Reading a nanobody interface with a Bacillus YopX domain

A phenylalanine on one strand of the target, a YopX protein domain-containing protein from Bacillus, lies among several side chains of the starting nanobody. Every structure and binding outcome described here is computed, and none is measured.

Target sequence: MREVEIKFRGKPIEDYGDTKWFYGNAVINYEDKLAYIEAVGQGFVLVEWETIGQFTGFTDSYSNESYEGDIVEYGGWFYIIKWDEEETGFYMHDKNNYEDDHLRMIDISVGEIMDNIYDNQNLIK

Starting binder sequence: QVQLQESGGGLVQPGGSLRLSCAASGSISDAYLVGWYRQPPGKQREWVATIFGSGNIKYADSVKGRFAISRDNAKNTVYLQMNDLKPEDTAVYYCNAVKGDEQSWGQGTQVTVSS

Here is the predicted structure of the unmutated complex.
């Protein structure tokens, strides 16, 4: 088994009060676009398909675990954690159109997770 | 792609205040982040403040306590309230929004703090 823990997160479709994210094993049905997180004490929780994200294996400067879709501050710039299909790994994506300013995940160790692309207080789903 | 237009820049004395507006041509309510950058004369563009989709806000150290970012989704507008302005705040101020696979920049508004 790899040293890096294999785990996922997802936002529940149903209301679980103050719990906005579940973390654990993922069970995914691609044909029906159904996704579950197996969470301690809750069993399988149906989550929003688009919000399923993998733990990257890296933590930020505050020891917070980073996941696919997180928004990271580094040096006054903001990066989105994405999967690189060609390099087959996670990286910090810079949306700047001028140059390839992407960062490696190791650079998150001096960065800060600020948000993610899924949490939005201004949207009603 | 959303188009952004800054306004509210101008000439102000040290210690004065200005409010910048960034008007969007479409909805920014689902943007991942919206923020302000500035480019001082002869220098590279630098980050000022950002408001995220979750409502989290972060400021550059140089403006903490003096500047306040906010947004009004009904007006598709982001604001930067700038108080206690200093000569080193002189710059062209740009707003930026990141949404989906796109980012947008405005064309900038000049702020000049004369000493």
């Amino acid at each position: 088994m790899r040293e890096v823990e294999i785990k996922f997160r997802g936002k529940p479709i149903e209301d679980y009060g103050d719990t906005k994210w579940f973390y654990g094993n993922a069970v995914i049905n691609y044909e029906d676009k159904l996704a579950y997180i197996e969470a301690v004490g809750q069993g399988f929780v149906l989550v929003e398909w688009e919000t399923i994200g993998q733990f990257t294996g890296f933590t930020d400067s505050y020891s917070n675990e980073s996941y696919e879709g997180d928004i990271v501050e580094y040096g006054g710039w903001f990066y989105i954690i994405k999967w690189d299909e060609e390099e087959t790994g996670f990286y910090m994506h810079d949306k700047n159109n001028y140059e390839d300013d992407h960062l490696r995940m190791i650079d998150i160790s001096v960065g800060e997770i600020m948000d993610n692309i899924y949490d939005n207080q201004n949207l009603i789903k | 792609q959303v188009q952004l237009q800054e306004s509210g820049g101008g000439l102000v004395q040290p210690g004065g205040s200005l409010r910048l507006s960034c008007a969007a041509s479409g909805s920014i309510s689902d943007a991942y982040l919206v923020g302000w950058y500035r480019q001082p004369p002869g220098k590279q563009r630098e980050w000022v403040a950002t408001i995220f989709g979750s409502g989290n806000i972060k400021y550059a150290d140089s403006v903490k306590g003096r500047f306040a970012i906010s947004r009004d989704n009904a007006k598709n507008t982001v604001y930067l309230q700038m108080n206690d302005l200093k000569p080193e705040d002189t710059a062209v101020y740009y707003c930026n929004a990141v949404k989906g696979d796109e980012q947008s920049w405005g064309q900038g508004t000049q702020v000049t703090v004369s000493s």

Numbering runs sequentially along each chain, with no antibody scheme. The phenylalanine is target Phe78, met by binder Leu33, Trp47, Thr50 and Phe52. Nearby, the binder's CDR2 loop hydrogen-bonds to target Asp115, Asp119 and Gln121. Each candidate makes one swap in the binder and is compared with the baseline, the best design so far.

Problem. Tell me whether p.Asp30Tyr, in CDR1, affects how the binder binds the target.

Solution. It seems to: predicted binding weakens. Asp30 only grazes target Asn120, yet with tyrosine there the binder has no reliable modelled placement. So slight a contact does not explain the loss. The starting design remains the baseline.

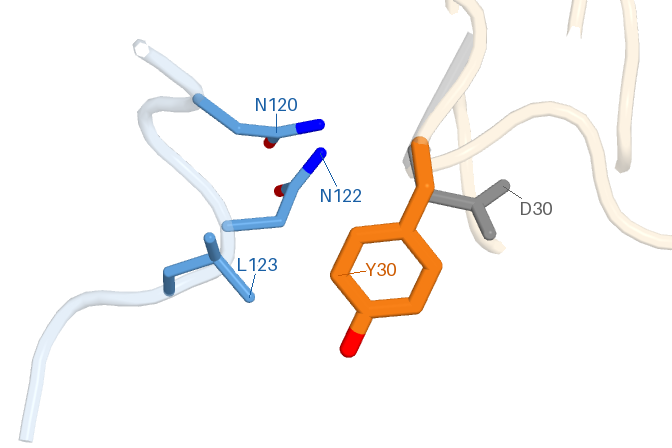
The p.Asp30Tyr swap, with the old side chain gray, the new one orange, and target Asn120, Asn122 and Leu123 blue. Throughout, dashed lines are the polar contacts of just the one model drawn; the discussion ignores those that don't recur across predictions.

Problem. Is the p.Leu33Tyr variant, in CDR1, worth pursuing for binding?

Solution. Yes, it is predicted to bind better. Leu33 rests against target Phe78, whereas tyrosine reaches both Phe78 and Ile71. The larger aromatic side chain probably covers this hydrophobic patch more fully. Tyr33 joins the baseline.

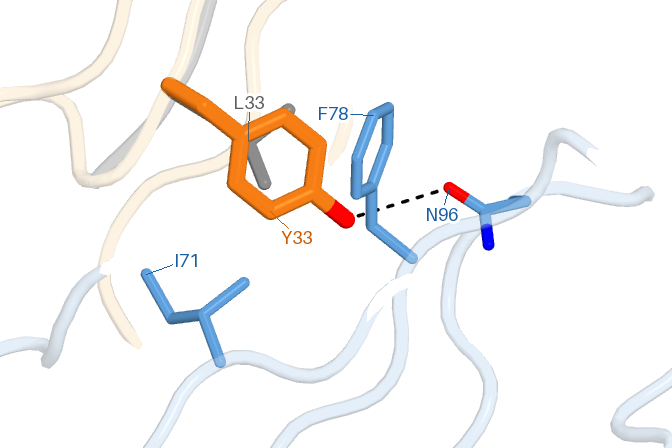
The p.Leu33Tyr swap beside target Ile71, Phe78 and Asn96.

Problem. What happens to binding of the target when the binder carries p.Ser54Asp in CDR2?

Solution. Predicted binding deteriorates sharply. Ser54 hydrogen-bonds to target Asp115 through both side chain and backbone. Aspartate keeps a backbone bond to target Asp119 but loses those to Asp115, and brings negative charge close to both, so repulsion is the likely cause. Binder Asn73 also loses its hydrogen bond to target Asn122. Serine stays.

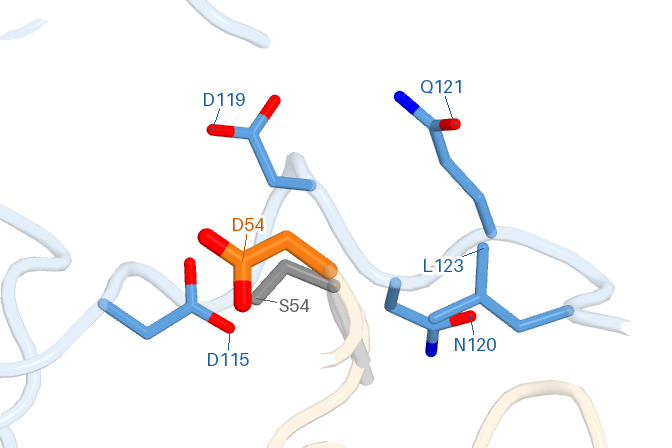
The p.Ser54Asp swap among target Asp115, Asp119, Asn120 and Gln121.

Problem. Tell me whether p.Asp101Asn, in CDR3, affects how the binder binds the target.

Solution. It doesn't appear to: predicted binding is about the same. Asparagine gives up the salt bridge to target Lys82 and keeps the backbone hydrogen bond to target Lys95. Binder Gln103 gains a bond to the backbone of target Asn96. The salt bridge may contribute little, or the new bond may compensate. The baseline keeps Asp101.

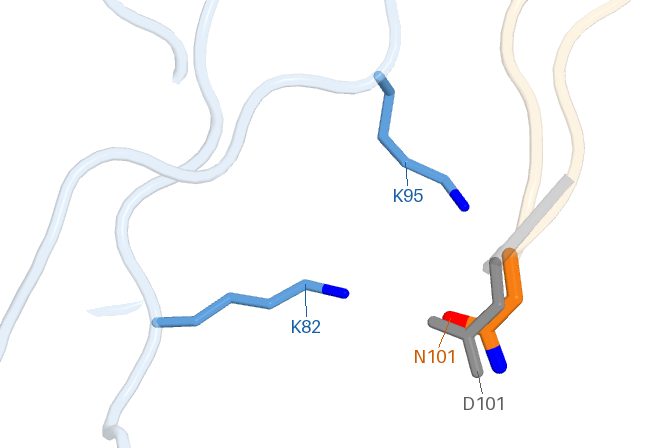
The p.Asp101Asn swap near target Lys82 and Lys95.

Problem. Is the p.Tyr32Leu variant, in CDR1, worth pursuing for binding?

Solution. No, it is expected to bind worse. Tyr32 spans target Ile80 and Ile117, while leucine reaches only Ile117, suggesting that hydrophobicity without the ring's reach is insufficient. Elsewhere, binder Tyr37 and Lys58 gain contacts, but Ser54, Asp101 and Gln103 lose some. Tyrosine stays.

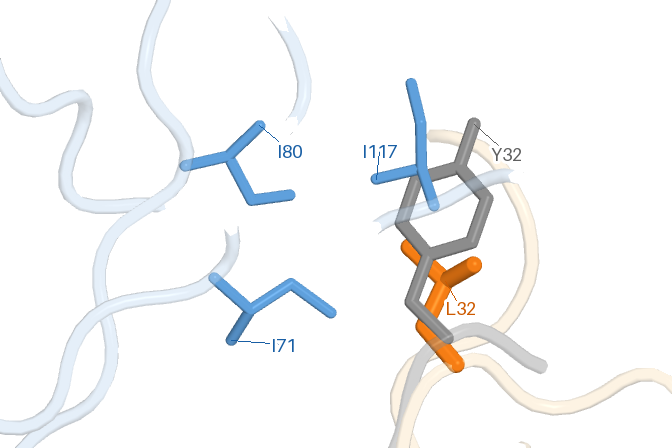
The p.Tyr32Leu swap beside target Ile71, Ile80 and Ile117.

Problem. What happens to binding of the target when the binder carries p.Tyr32Asp?

Solution. Predicted binding falls steeply. Like leucine, aspartate touches target Ile117 and misses Ile80. It also sets a charge against a nonpolar surface, which may explain the larger penalty. Despite new contacts with target Phe78 and Asn96, hydrogen bonds from binder Ser29 and Asn73 to target Asn122 disappear, as does one from binder Gln103 to target Lys95. The swap is dropped.

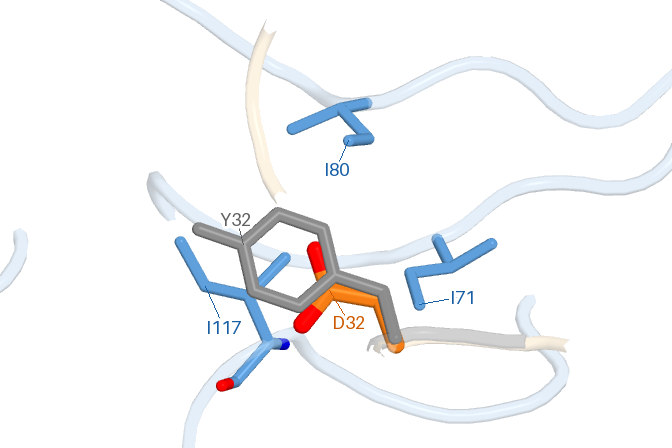
The p.Tyr32Asp swap beside target Ile71, Ile80 and Ile117.

Problem. Tell me whether p.Gly55Pro, in CDR2, affects how the binder binds the target.

Solution. It seems to: predicted binding weakens greatly. Gly55 hardly meets target Gln121, and the proline variant yields no trustworthy arrangement of the complex. Glycine permits backbone angles that proline forbids, so the swap may distort the turn that presents its hydrogen-bonding neighbors. Glycine stays.

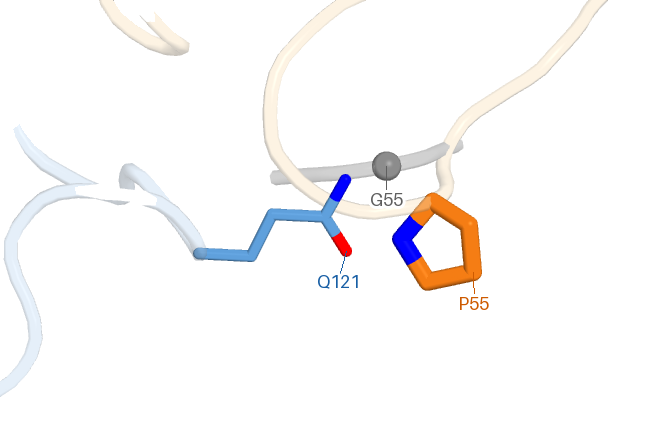
The p.Gly55Pro variant laid onto the baseline's pose, near target Gln121.

Problem. Is the p.Val98Met variant, in CDR3, worth pursuing for binding?

Solution. Yes, its computed binding is better. Valine makes no lasting contact, while the longer, flexible methionine reaches target Ile80, plausibly extending the hydrophobic contact area. Binder Tyr33 and Tyr37 gain hydrogen bonds to the backbone of target Phe78 and Gly76, respectively, and binder Asn56 trades its bond to the backbone of target Met114 for one to Asp115. Binder Ser54 loses its backbone bond to Asp115, and binder Lys58 its salt bridge to target Glu73. Met98 joins Tyr33 in the baseline.

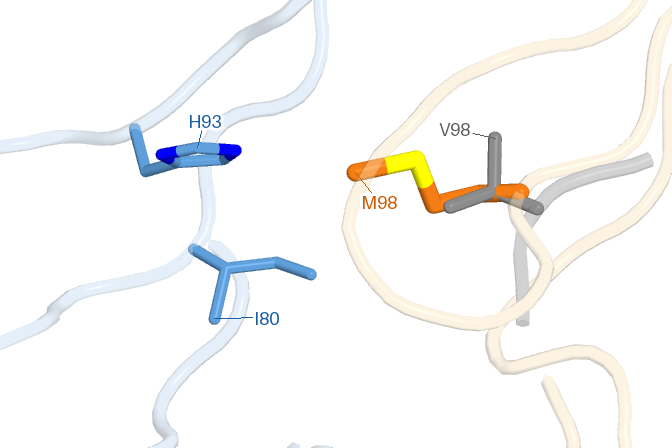
The p.Val98Met swap near target Ile80 and His93.

Problem. What happens to binding of the target when the binder carries p.Tyr33Pro?

Solution. Binding is predicted to deteriorate badly. Tyr33 lies against target Ile71 and Phe78 and bonds to the Phe78 backbone; with proline, no dependable binding position emerges. Proline lacks both the reach and the hydroxyl, and may also strain CDR1. Tyrosine stays.

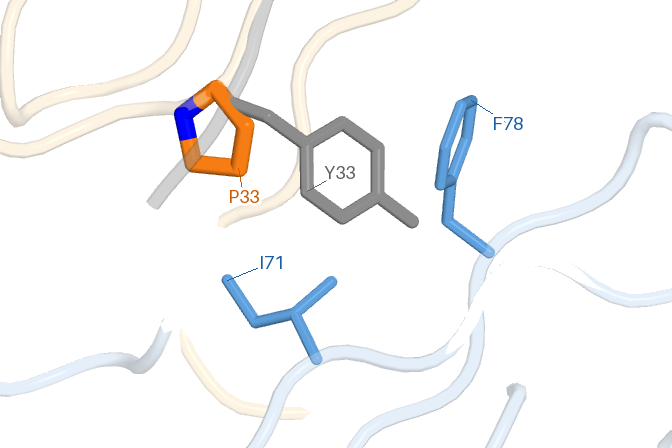
The p.Tyr33Pro variant laid onto the baseline's pose, beside target Ile71 and Phe78.

Problem. Tell me whether p.Thr50Arg, in CDR2, affects how the binder binds the target.

Solution. It seems to: modelled binding weakens. Both side chains touch target Phe78, but with arginine, binder Tyr33 loses its hydrogen bond to that residue's backbone. A long, charged side chain probably crowds a spot where compact threonine fits. The baseline is unchanged.

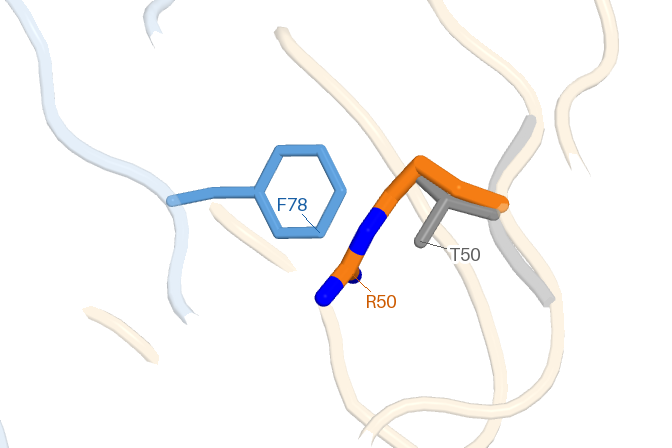
The p.Thr50Arg swap next to target Phe78.

Problem. Is the p.Ser54Glu variant worth pursuing for binding?

Solution. No, it is predicted to bind far worse. Glutamate retains the backbone bond to target Asp119 but puts a like charge beside it and loses serine's hydrogen bond to target Asp115. Bonds from binder Ser29, Asn56 and Asn73 to target Asn120, Asp115 and Asn122, respectively, also go. As with aspartate, this acidic stretch apparently repels another acid. Serine stays.

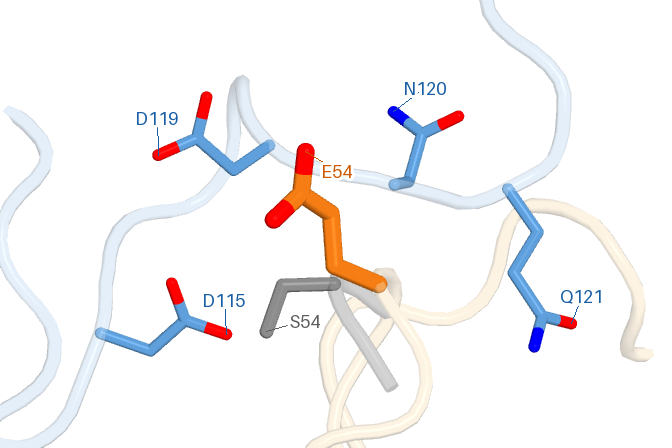
The p.Ser54Glu swap among target Asp115, Asp119, Asn120 and Gln121.

Problem. What happens to binding of the target when the binder carries p.Phe52Ile in CDR2?

Solution. Predicted binding drops heavily. Phe52 nestles among target Ile71, Phe78, Met114 and Asp115, while the isoleucine variant finds no convincing fit. A shorter, branched side chain probably cannot fill the space that the flat ring occupies. The swap is set aside.

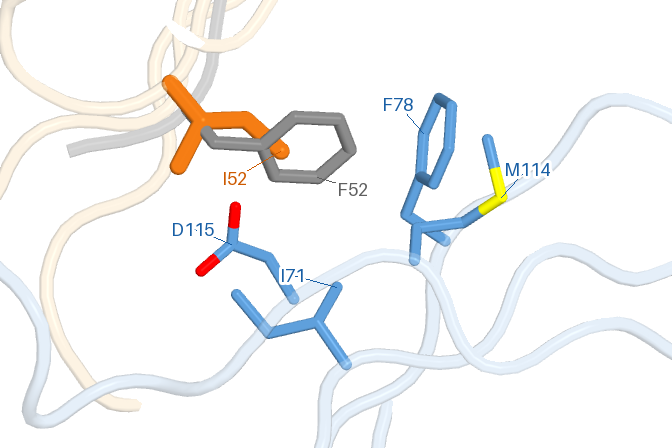
The p.Phe52Ile variant laid onto the baseline's pose, among target Ile71, Phe78, Met114 and Asp115.

Problem. Tell me whether p.Ser29Asn, in CDR1, affects how the binder binds the target.

Solution. It seems to: predicted binding improves. Asparagine preserves serine's backbone hydrogen bond to target Asn120 and also leans against target Asn122. A somewhat larger neutral, polar side chain appears to suit this amide-rich loop. Asn29 joins Tyr33 and Met98 in the baseline.

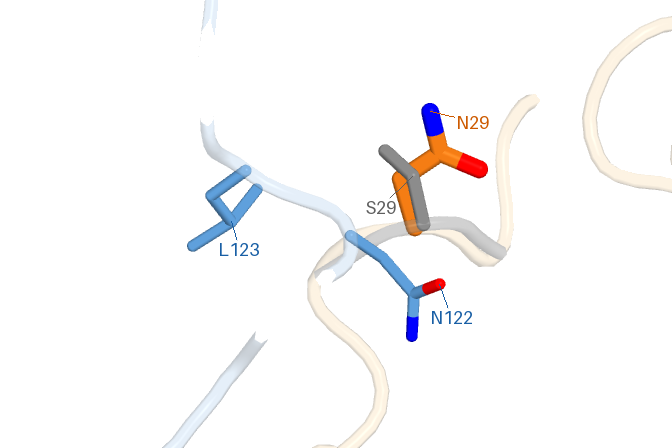
The p.Ser29Asn swap near target Asn122 and Leu123.

Problem. Is the p.Tyr33His variant worth pursuing for binding?

Solution. No, its predicted binding is much worse. The binder adopts a different pose, in which histidine touches target Phe78 but lacks tyrosine's contact with Ile71 and its bond to the Phe78 backbone. A ring alone seems insufficient, since this one is smaller and more polar. Tyrosine stays.

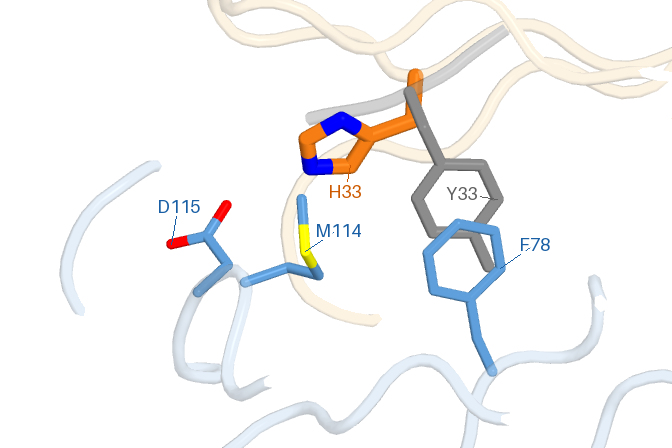
The p.Tyr33His swap, with the old binder laid onto the new pose, near target Phe78, Met114 and Asp115.

Problem. What happens to binding of the target when the binder carries p.Phe52Tyr?

Solution. Binding is expected to deteriorate greatly. Tyrosine touches the same target residues as phenylalanine, so its own contacts do not explain the result. Elsewhere, binder Tyr33 loses its bond to the Phe78 backbone, and binder Glu102 and Trp105 lose contact with target Tyr98 and Asn96, respectively. Together with the isoleucine result, this suggests a close-fitting site where even an added hydroxyl is costly. Phenylalanine stays.

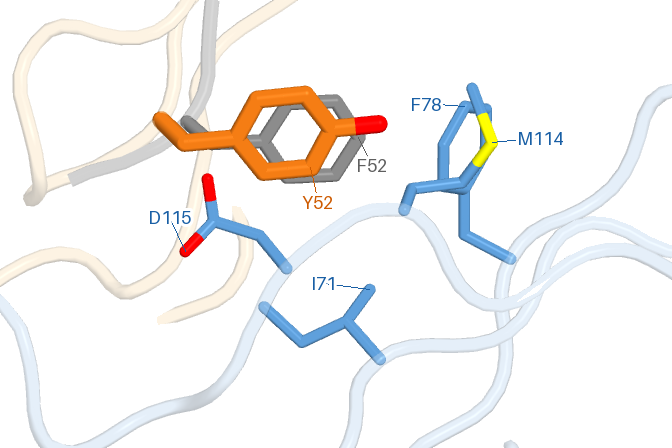
The p.Phe52Tyr swap among target Ile71, Phe78, Met114 and Asp115.

Problem. Tell me whether p.Gly53Tyr, in CDR2, affects how the binder binds the target.

Solution. It seems to: computed binding weakens severely. Tyrosine keeps glycine's backbone bond to target Gln121, touches target Asp119 and Asn120, and hydrogen-bonds to Asn120. However, binder Asn29 loses its contacts with Asn120 and Asn122, and binder Asn73 its bond to Asn122. The long, rigid side chain may push this target loop away from its other partners. Glycine stays.

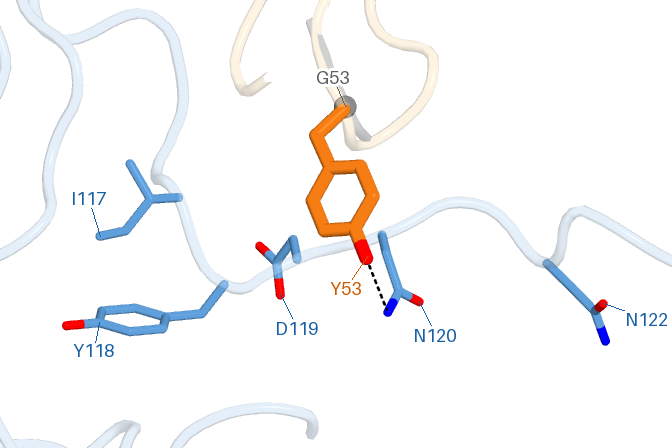
The p.Gly53Tyr swap near target Asp119, Asn120 and Asn122.

Problem. Is the p.Gly53Leu variant worth pursuing for binding?

Solution. Not for binding, which is predicted to be roughly unchanged. Leucine keeps the backbone bond to target Gln121 and touches target Asn120, perhaps offsetting the loss of binder Asn29's contacts. Unlike tyrosine, it spares the bond from binder Asn73 to target Asn122, so there seems to be room for a moderate side chain. The baseline keeps glycine.

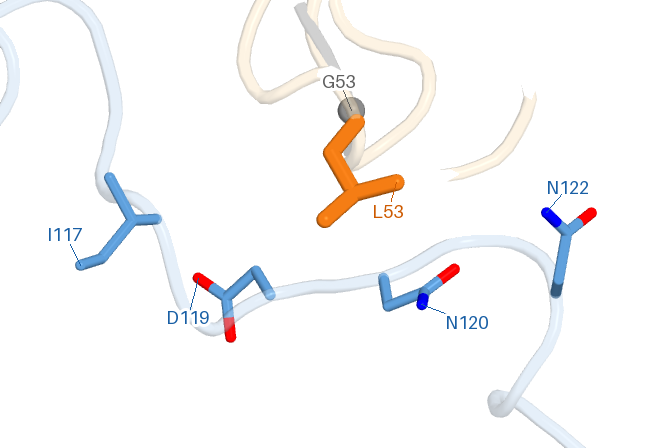
The p.Gly53Leu swap near target Asp119, Asn120 and Asn122.

The best design overall carries p.Ser29Asn, p.Leu33Tyr and p.Val98Met. It is predicted to bind far better than the starting nanobody, and its interface is modelled with confidence.

Final binder sequence: QVQLQESGGGLVQPGGSLRLSCAASGSINDAYYVGWYRQPPGKQREWVATIFGSGNIKYADSVKGRFAISRDNAKNTVYLQMNDLKPEDTAVYYCNAMKGDEQSWGQGTQVTVSS

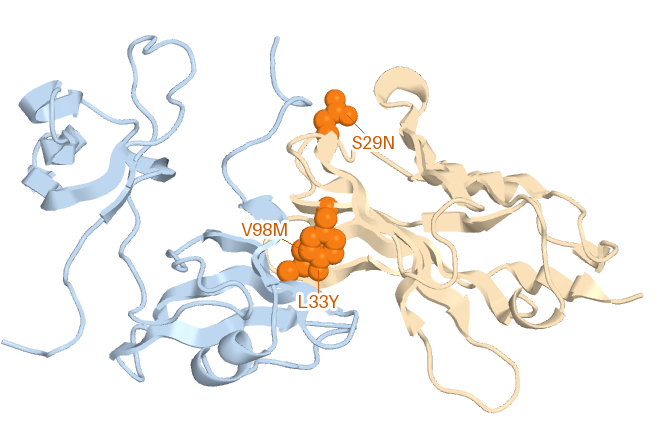
The whole final complex, with the target pale blue, the binder pale orange and the side chains that differ from the start as orange spheres.

The predictions favor a binder that closely covers the hydrophobic patch formed by target Ile71, Phe78, Ile80, Met114 and Ile117. On the binder, that means phenylalanine at 52, tyrosines at 32 and 33, compact threonine at 50, and a long nonpolar side chain such as methionine at 98. Binder Tyr37, Trp47 and Trp105 border the patch, though no swap tests them. Along the target stretch from Asp115 to Asn122, the predictions favor neutral, polar partners, namely binder Asn29 and Ser54, supported by the untested Asn56 and Asn73. Glycine suits binder positions 53 and 55, with leucine tolerated at 53, and the charge at 101 appears dispensable.

The predictions disfavor acids at binder positions 32 and 54, arginine at 50, tyrosine at 30 or 53, and proline at 33 or 55. They also warn against shrinking either CDR1 tyrosine or replacing Phe52, even with a close chemical relative.